The target is the GlcG protein from Acetobacteraceae.

Target sequence: MVRPAHAAPVDGTLSLSHARAAAIAAERHAEHLSTQIVVTIVDGGGHILLTERMPGAQLASLELAHRKAISAVYYKRPSKAFEDALAGGKMAVLALPDAMPAGGGLPIVQGGIVIGAIGVSGGNNAQDQESAQAGLDALSIGDKTQ

Starting binder: SEYESAEEEARAVLEEFEERGIPSKRLRFRSLRAIAFFLMILRMDAEVEVRLSGNTLEVRVKFKGKEYTLTLSVQ

The two are predicted to dock like this:
Amino acid sequence: MVRPAHAAPVDGTLSLSHARAAAIAAERHAEHLSTQIVVTIVDGGGHILLTERMPGAQLASLELAHRKAISAVYYKRPSKAFEDALAGGKMAVLALPDAMPAGGGLPIVQGGIVIGAIGVSGGNNAQDQESAQAGLDALSIGDKTQ
Amino acid sequence: SEYESAEEEARAVLEEFEERGIPSKRLRFRSLRAIAFFLMILRMDAEVEVRLSGNTLEVRVKFKGKEYTLTLSVQ
């Protein structure tokens, strides 16, 4: 993808230490919400950097968290965008490859470039979105998530 | 919950396909979100391809070497 004219931080690599920091923050937010979650963080190519399951999180959340992260990195937008489109009646979303229409997947952005994603599952969709956002807010890599 | 209901339906459908070998089935859901959960769960054990045809979703399912068809709609 061609970048705008102004310089962006283009490291392009999400470190494991950043992924751990995001996972810890997401898990702490989930504890605050009295939920048990799975957190999955993928790099810019969609490869898993880590997956952590809090005790008590249902096993289905392993796949759900992963799919939310994949959706976010592949489509460069929150997985909630597809949930909202479905709520608006846009059935075609269900035919999109790897789109996950449930909130909780957020792209990780550095310098305007999606370098990975976080996916969270275990609460309801709004809680999962909040926990994922808490994970991103804890990162010190520069940019806000889209 | 809506997810749990979708999980039960997806398991039941795959069991019926395997045990009875029926080639197709029509399912009605309360919402598009229920369909989304159902499809996600189905994809855990099967290869799933979805096509929109008018106001219905035509779904091809490859499960244990055989192909099946689902037609999904909202009530």

Every structure and binding outcome here is a computed prediction, not a laboratory measurement.

The first mutant makes two binder edits, M44I and L52V. M44, in helix 2, rests against the target's E63, while L52, in strand 2, meets its M91 and A92. What does the pair do to binding?

Prediction: Essentially nothing, so the starting design remains the reference. I44 still reaches E63, and the shorter V52 keeps M91 but loses A92. Both edits preserve hydrophobic character, which may explain the tolerance.

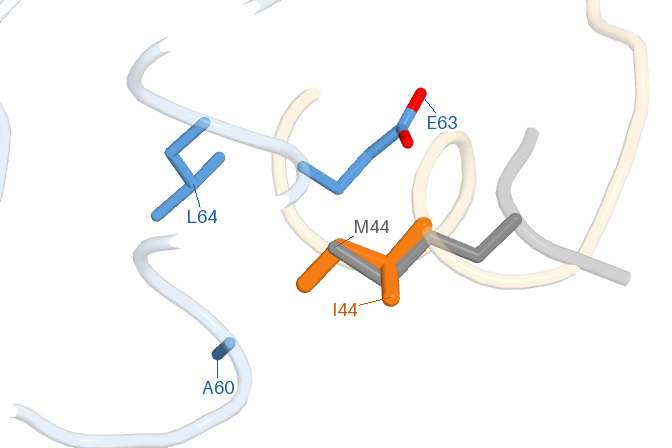
Binder edit M44I beside the target's A60, E63 and L64, with the old side chain gray, the new one orange and target residues blue. Here and below, any dashes link polar atoms that lie close in one sampled model; a bond that most other predictions lack is treated as absent in the text.

Y3, in helix 1, lies against the target's A60 and L64, and L39, in helix 2, grazes its L94. Is Y3K with L39S an upgrade?

Prediction: No, a large downgrade, with no reliable placement on the target. Both edits put polar groups beside hydrophobic surface, so either could be responsible.

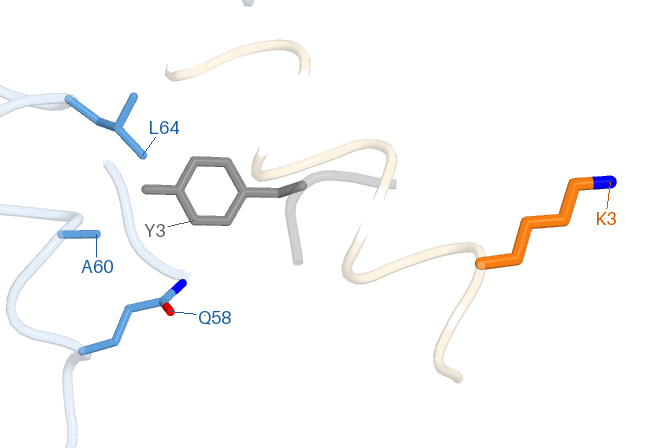
Y3K overlaid on the reference pose, near the target's Q58, A60 and L64.

F37, in helix 2, makes no lasting target contact, whereas L52 touches the target's M91 and A92. Can F37N with L52F out-bind the reference?

Prediction: No, it falls short. F52 keeps both partners, and the binder's R43 gains a backbone hydrogen bond to the target's R67. These contacts don't explain the decline.

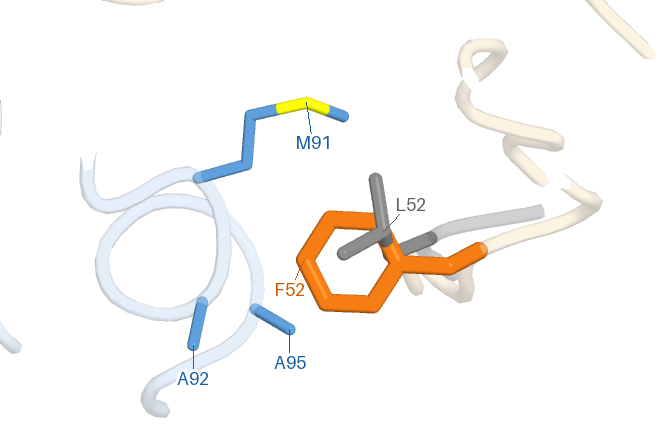
L52F with the target's M91, A92 and A95.

L32, in helix 2, nestles against the target's L86, G89 and M91, and the binder's loop residue N55 brushes that same M91. How do L32F and N55A change binding?

Prediction: They erode it severely, leaving the binder's position uncertain. A rigid ring may fit poorly where leucine sat, though N55A could also contribute.

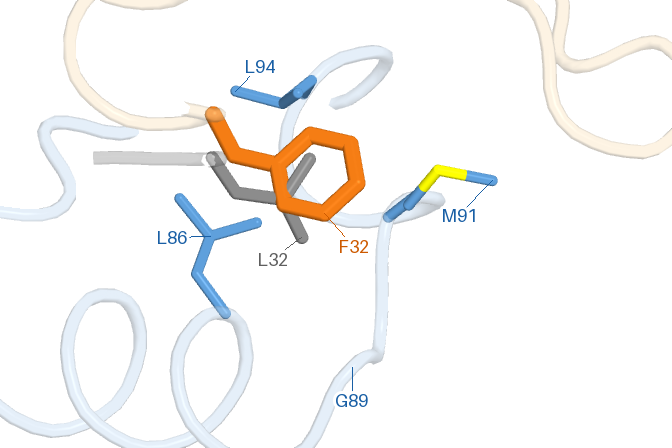
L32F with the target's L86, G89, M91 and L94.

In helix 2, L39 lightly touches the target's L94 and R43 leans on its R67. Would L39F with R43K bind any differently?

Prediction: Yes, far more weakly, with no dependable pose. Lysine keeps the positive charge while phenylalanine adds bulk, so crowding at 39 is a plausible but untested cause.

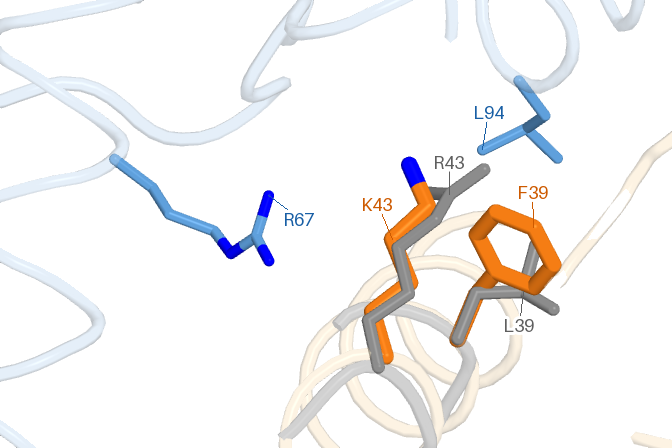
R43K and L39F overlaid on the reference pose, near the target's R67 and L94.

M44 contacts the target's E63, and N55 skims its M91. What do M44K and N55V do to binding?

Prediction: They impair it badly, and no convincing complex forms. Lysine might seem a natural partner for glutamate, but any attraction fails to carry this pair.

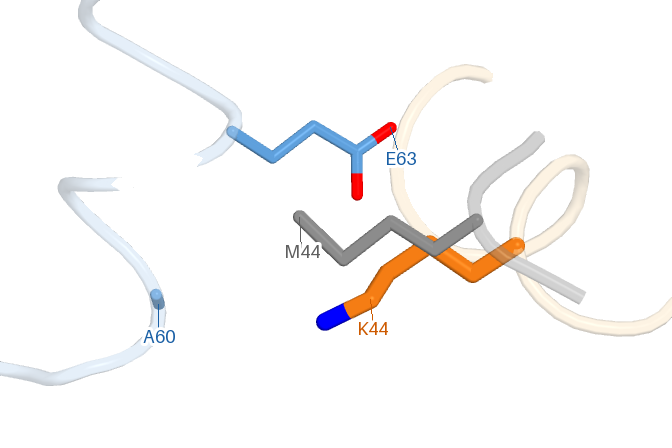
M44K with the target's A60 and E63.

M40, in helix 2, presses against the target's R67 and M100, while N55 just reaches its M91. Is M40T with N55M an improvement?

Prediction: No, a big step down, with no trustworthy pose. Threonine probably lacks methionine's reach, although the loop edit clouds that reading.

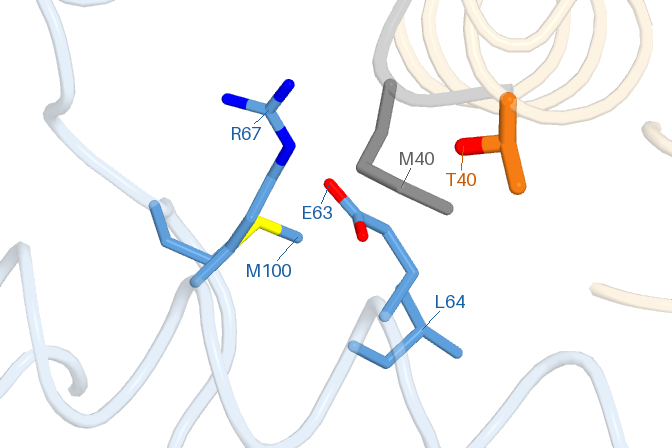
M40T overlaid on the reference pose, near the target's E63, L64, R67 and M100.

Can M44Q with N55T beat the reference, again changing the residues next to the target's E63 and M91?

Prediction: No, it is weaker, and its placement is uncertain. Every mutant replacing N55 has lost ground, so that asparagine may help shape its loop, but it is never edited alone.

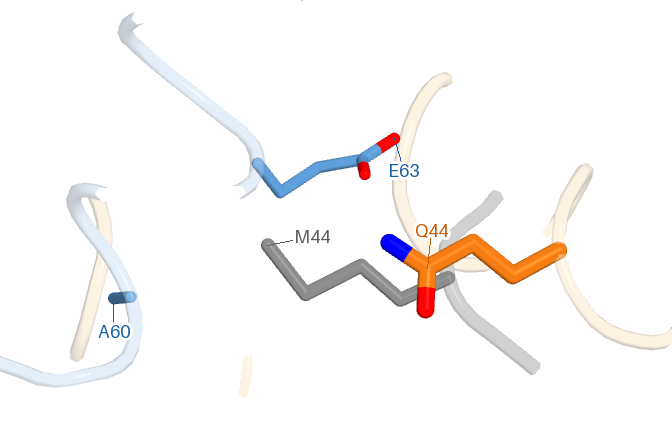
M44Q with the target's A60 and E63.

R33, in helix 2, makes glancing contact with the target's E83 and N125, and R43 sits against its R67. How do R33K and R43D affect binding?

Prediction: They weaken it sharply, and the binder finds no clear position. Aspartate could in principle pair with R67, but may be too short to replace arginine's packing. R33K could share the blame.

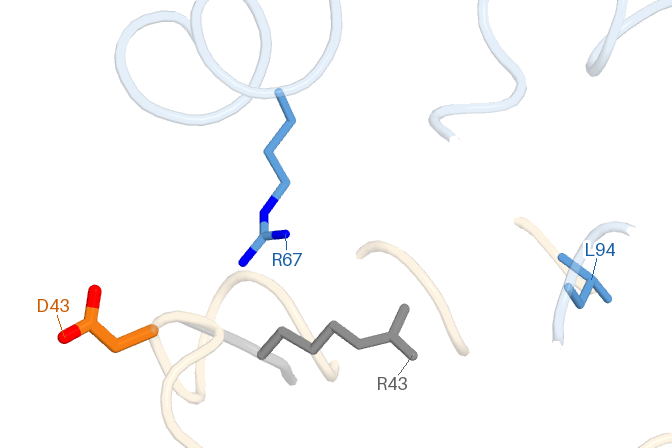
R43D overlaid on the reference pose, near the target's R67 and L94.

Y3 covers the target's A60 and L64, and L57, in strand 3, meets its M91 and L94. Would Y3K with L57Q make a difference?

Prediction: Yes, binding is weaker, with no settled pose. Both Y3K mutants suffer, consistent with a preference for the ring, though each also gives up a leucine.

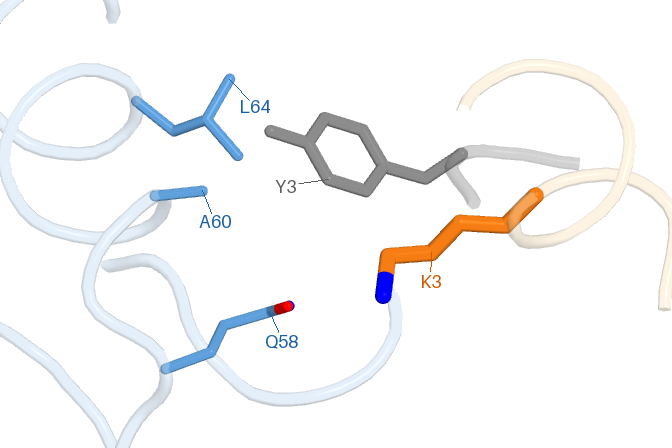
Y3K overlaid on the reference pose, beside the target's Q58, A60 and L64.

R43 and M44 lie against the target's R67 and E63, respectively. What happens to binding with R43K and M44I together?

Prediction: It improves, and this mutant becomes the reference, with both edits carried forward. K43 makes a backbone hydrogen bond to R67, and I44 stays on E63. The pair may seat helix 2 better, though that bond also appeared with arginine. The result makes L39F the likelier culprit in the earlier R43K mutant.

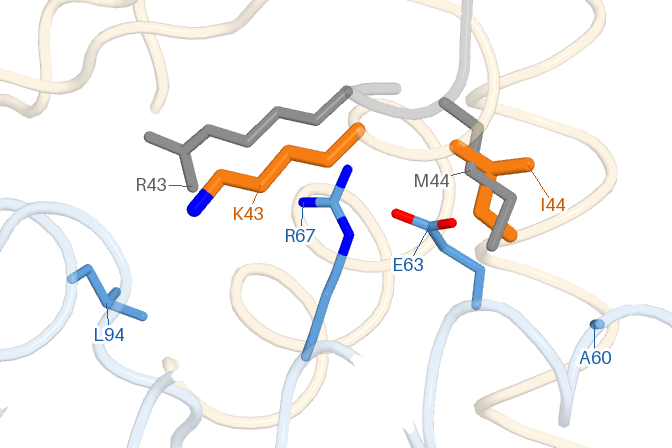
M44I and R43K with the target's A60, E63, R67 and L94.

L52 touches the target's M91 and A92, while T71, in strand 4, has no consistent target partner. Is L52V with T71I an upgrade on the new reference?

Prediction: No, a downgrade. V52 holds both contacts and I71 adds none, leaving the loss unexplained. L52V was tolerated earlier, which casts some suspicion on T71I.

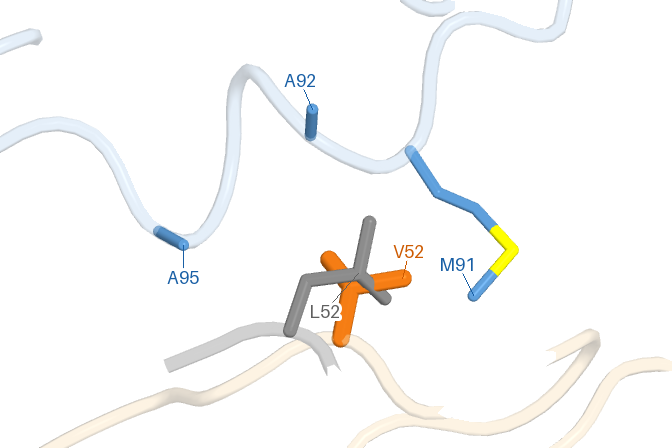
L52V with the target's M91, A92 and A95.

Neither S24, in strand 1, nor I41, in helix 2, touches the target consistently. Can S24E with I41M bind more tightly?

Prediction: No, it falls far short and lacks a reliable pose. No direct contact accounts for this, so the cause may lie in the binder's own packing.

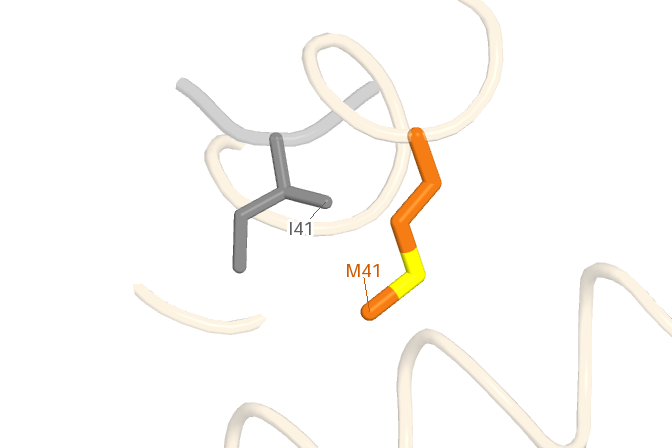
I41M overlaid on the reference pose, with no target residue close enough to draw.

I44 rests on the target's E63, and K62, in strand 3, has no steady target contact. How do I44K and K62N change binding?

Prediction: They erode it, even though the binder's F37 picks up the target's M100. K44 packs against E63 without forming a salt bridge. Every mutant with a polar residue at 44 has fared worse, suggesting that hydrophobic packing matters more here than charge.

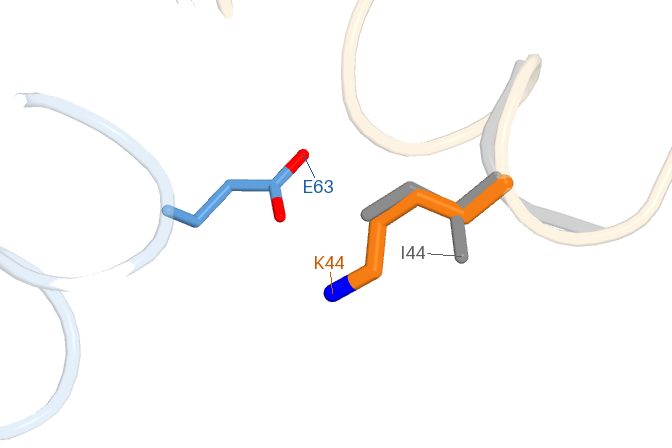
I44K beside the target's E63, with the earlier binder overlaid on the mutant's pose.

With I44 on the target's E63 and L52 on its M91 and A92, would I44M and L52E alter binding?

Prediction: Not appreciably, so neither edit is kept. M44 spans the target's A60, E63 and L64, while E52 retains M91 and A92, perhaps through its nonpolar stem. Position 52 may be forgiving, or the two effects may cancel.

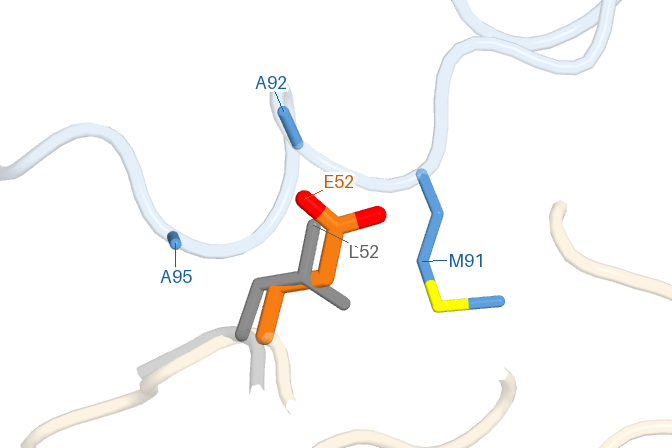
L52E with the target's M91, A92 and A95.

E16, in helix 1, and S53, in strand 2, both lack lasting target contacts. What do E16S and S53D do to binding?

Prediction: They impair it greatly, leaving no credible pose. The contacts offer no explanation, though serine is a poorer helix former and aspartate often suits strands badly.

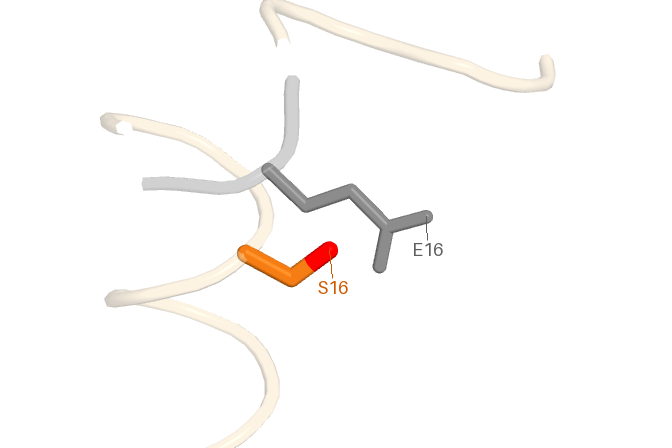
E16S overlaid on the reference pose, with no target residue close enough to draw.

S24 and the helix 2 residue D45 also have no regular target partners. Is S24E with D45Y an upgrade?

Prediction: Yes, a large one, and both edits are kept. Neither new side chain steadily touches the target, but the binder's Y3 gains a hydrogen bond to the target's N125. Binder M40 leaves the target's L64 and gains its P101 and A102. The effect seems indirect, perhaps a shift in how the binder sits. S24E fared badly alongside I41M, so its partner edit appears to matter, but neither edit here is tested alone.

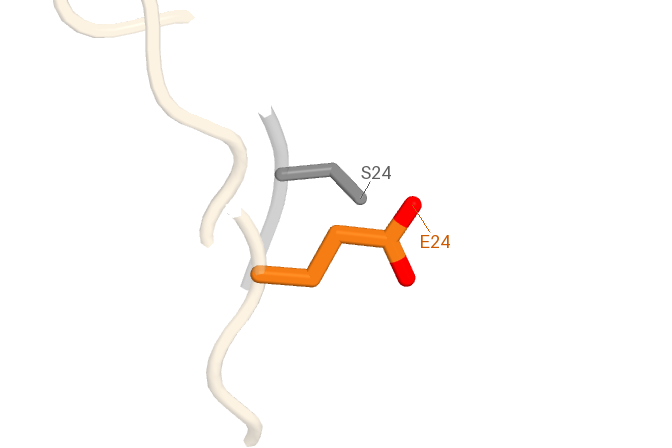
S24E, with no target residue close enough to draw.

This mutant is the best design overall. It carries S24E, R43K, M44I and D45Y, and is predicted to bind far better than the start, with a confidently modelled interface.

Final binder: SEYESAEEEARAVLEEFEERGIPEKRLRFRSLRAIAFFLMILKIYAEVEVRLSGNTLEVRVKFKGKEYTLTLSVQ

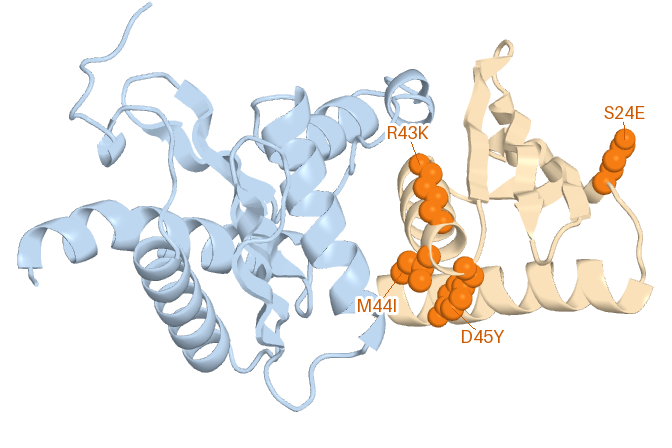
The final complex, with the target pale blue, the binder pale orange and side chains that differ from the start as orange spheres.

The predictions favor a mostly hydrophobic face against this target. Binder L32 covers the target's L86, G89 and M91, while binder I35, V50, L52 and L57 share the patch formed by its M91, A92, L94 and A95. Aliphatic side chains suit these positions, with some latitude at 52. A long, flexible methionine at 40 reaches the target's M100, P101 and A102, and isoleucine or methionine at 44 fits its A60, E63 and L64.

A few polar contacts complete the modelled interface. Binder Y3 packs on the target's L64 and hydrogen-bonds to its N125, binder R33 forms a salt bridge with its E83, and binder K43 makes a backbone hydrogen bond to its R67. The best design also has E24 and Y45, a reminder that positions without direct contacts can matter.

Since every mutant pairs two edits, the cautions are tentative. The predictions disfavor lysine at 3, phenylalanine at 32, threonine at 40, aspartate at 43, polar residues at 44 or 57, and replacing L39 or N55. Placing an opposite charge near the target's E63 or R67 brings no predicted gain in these mutants.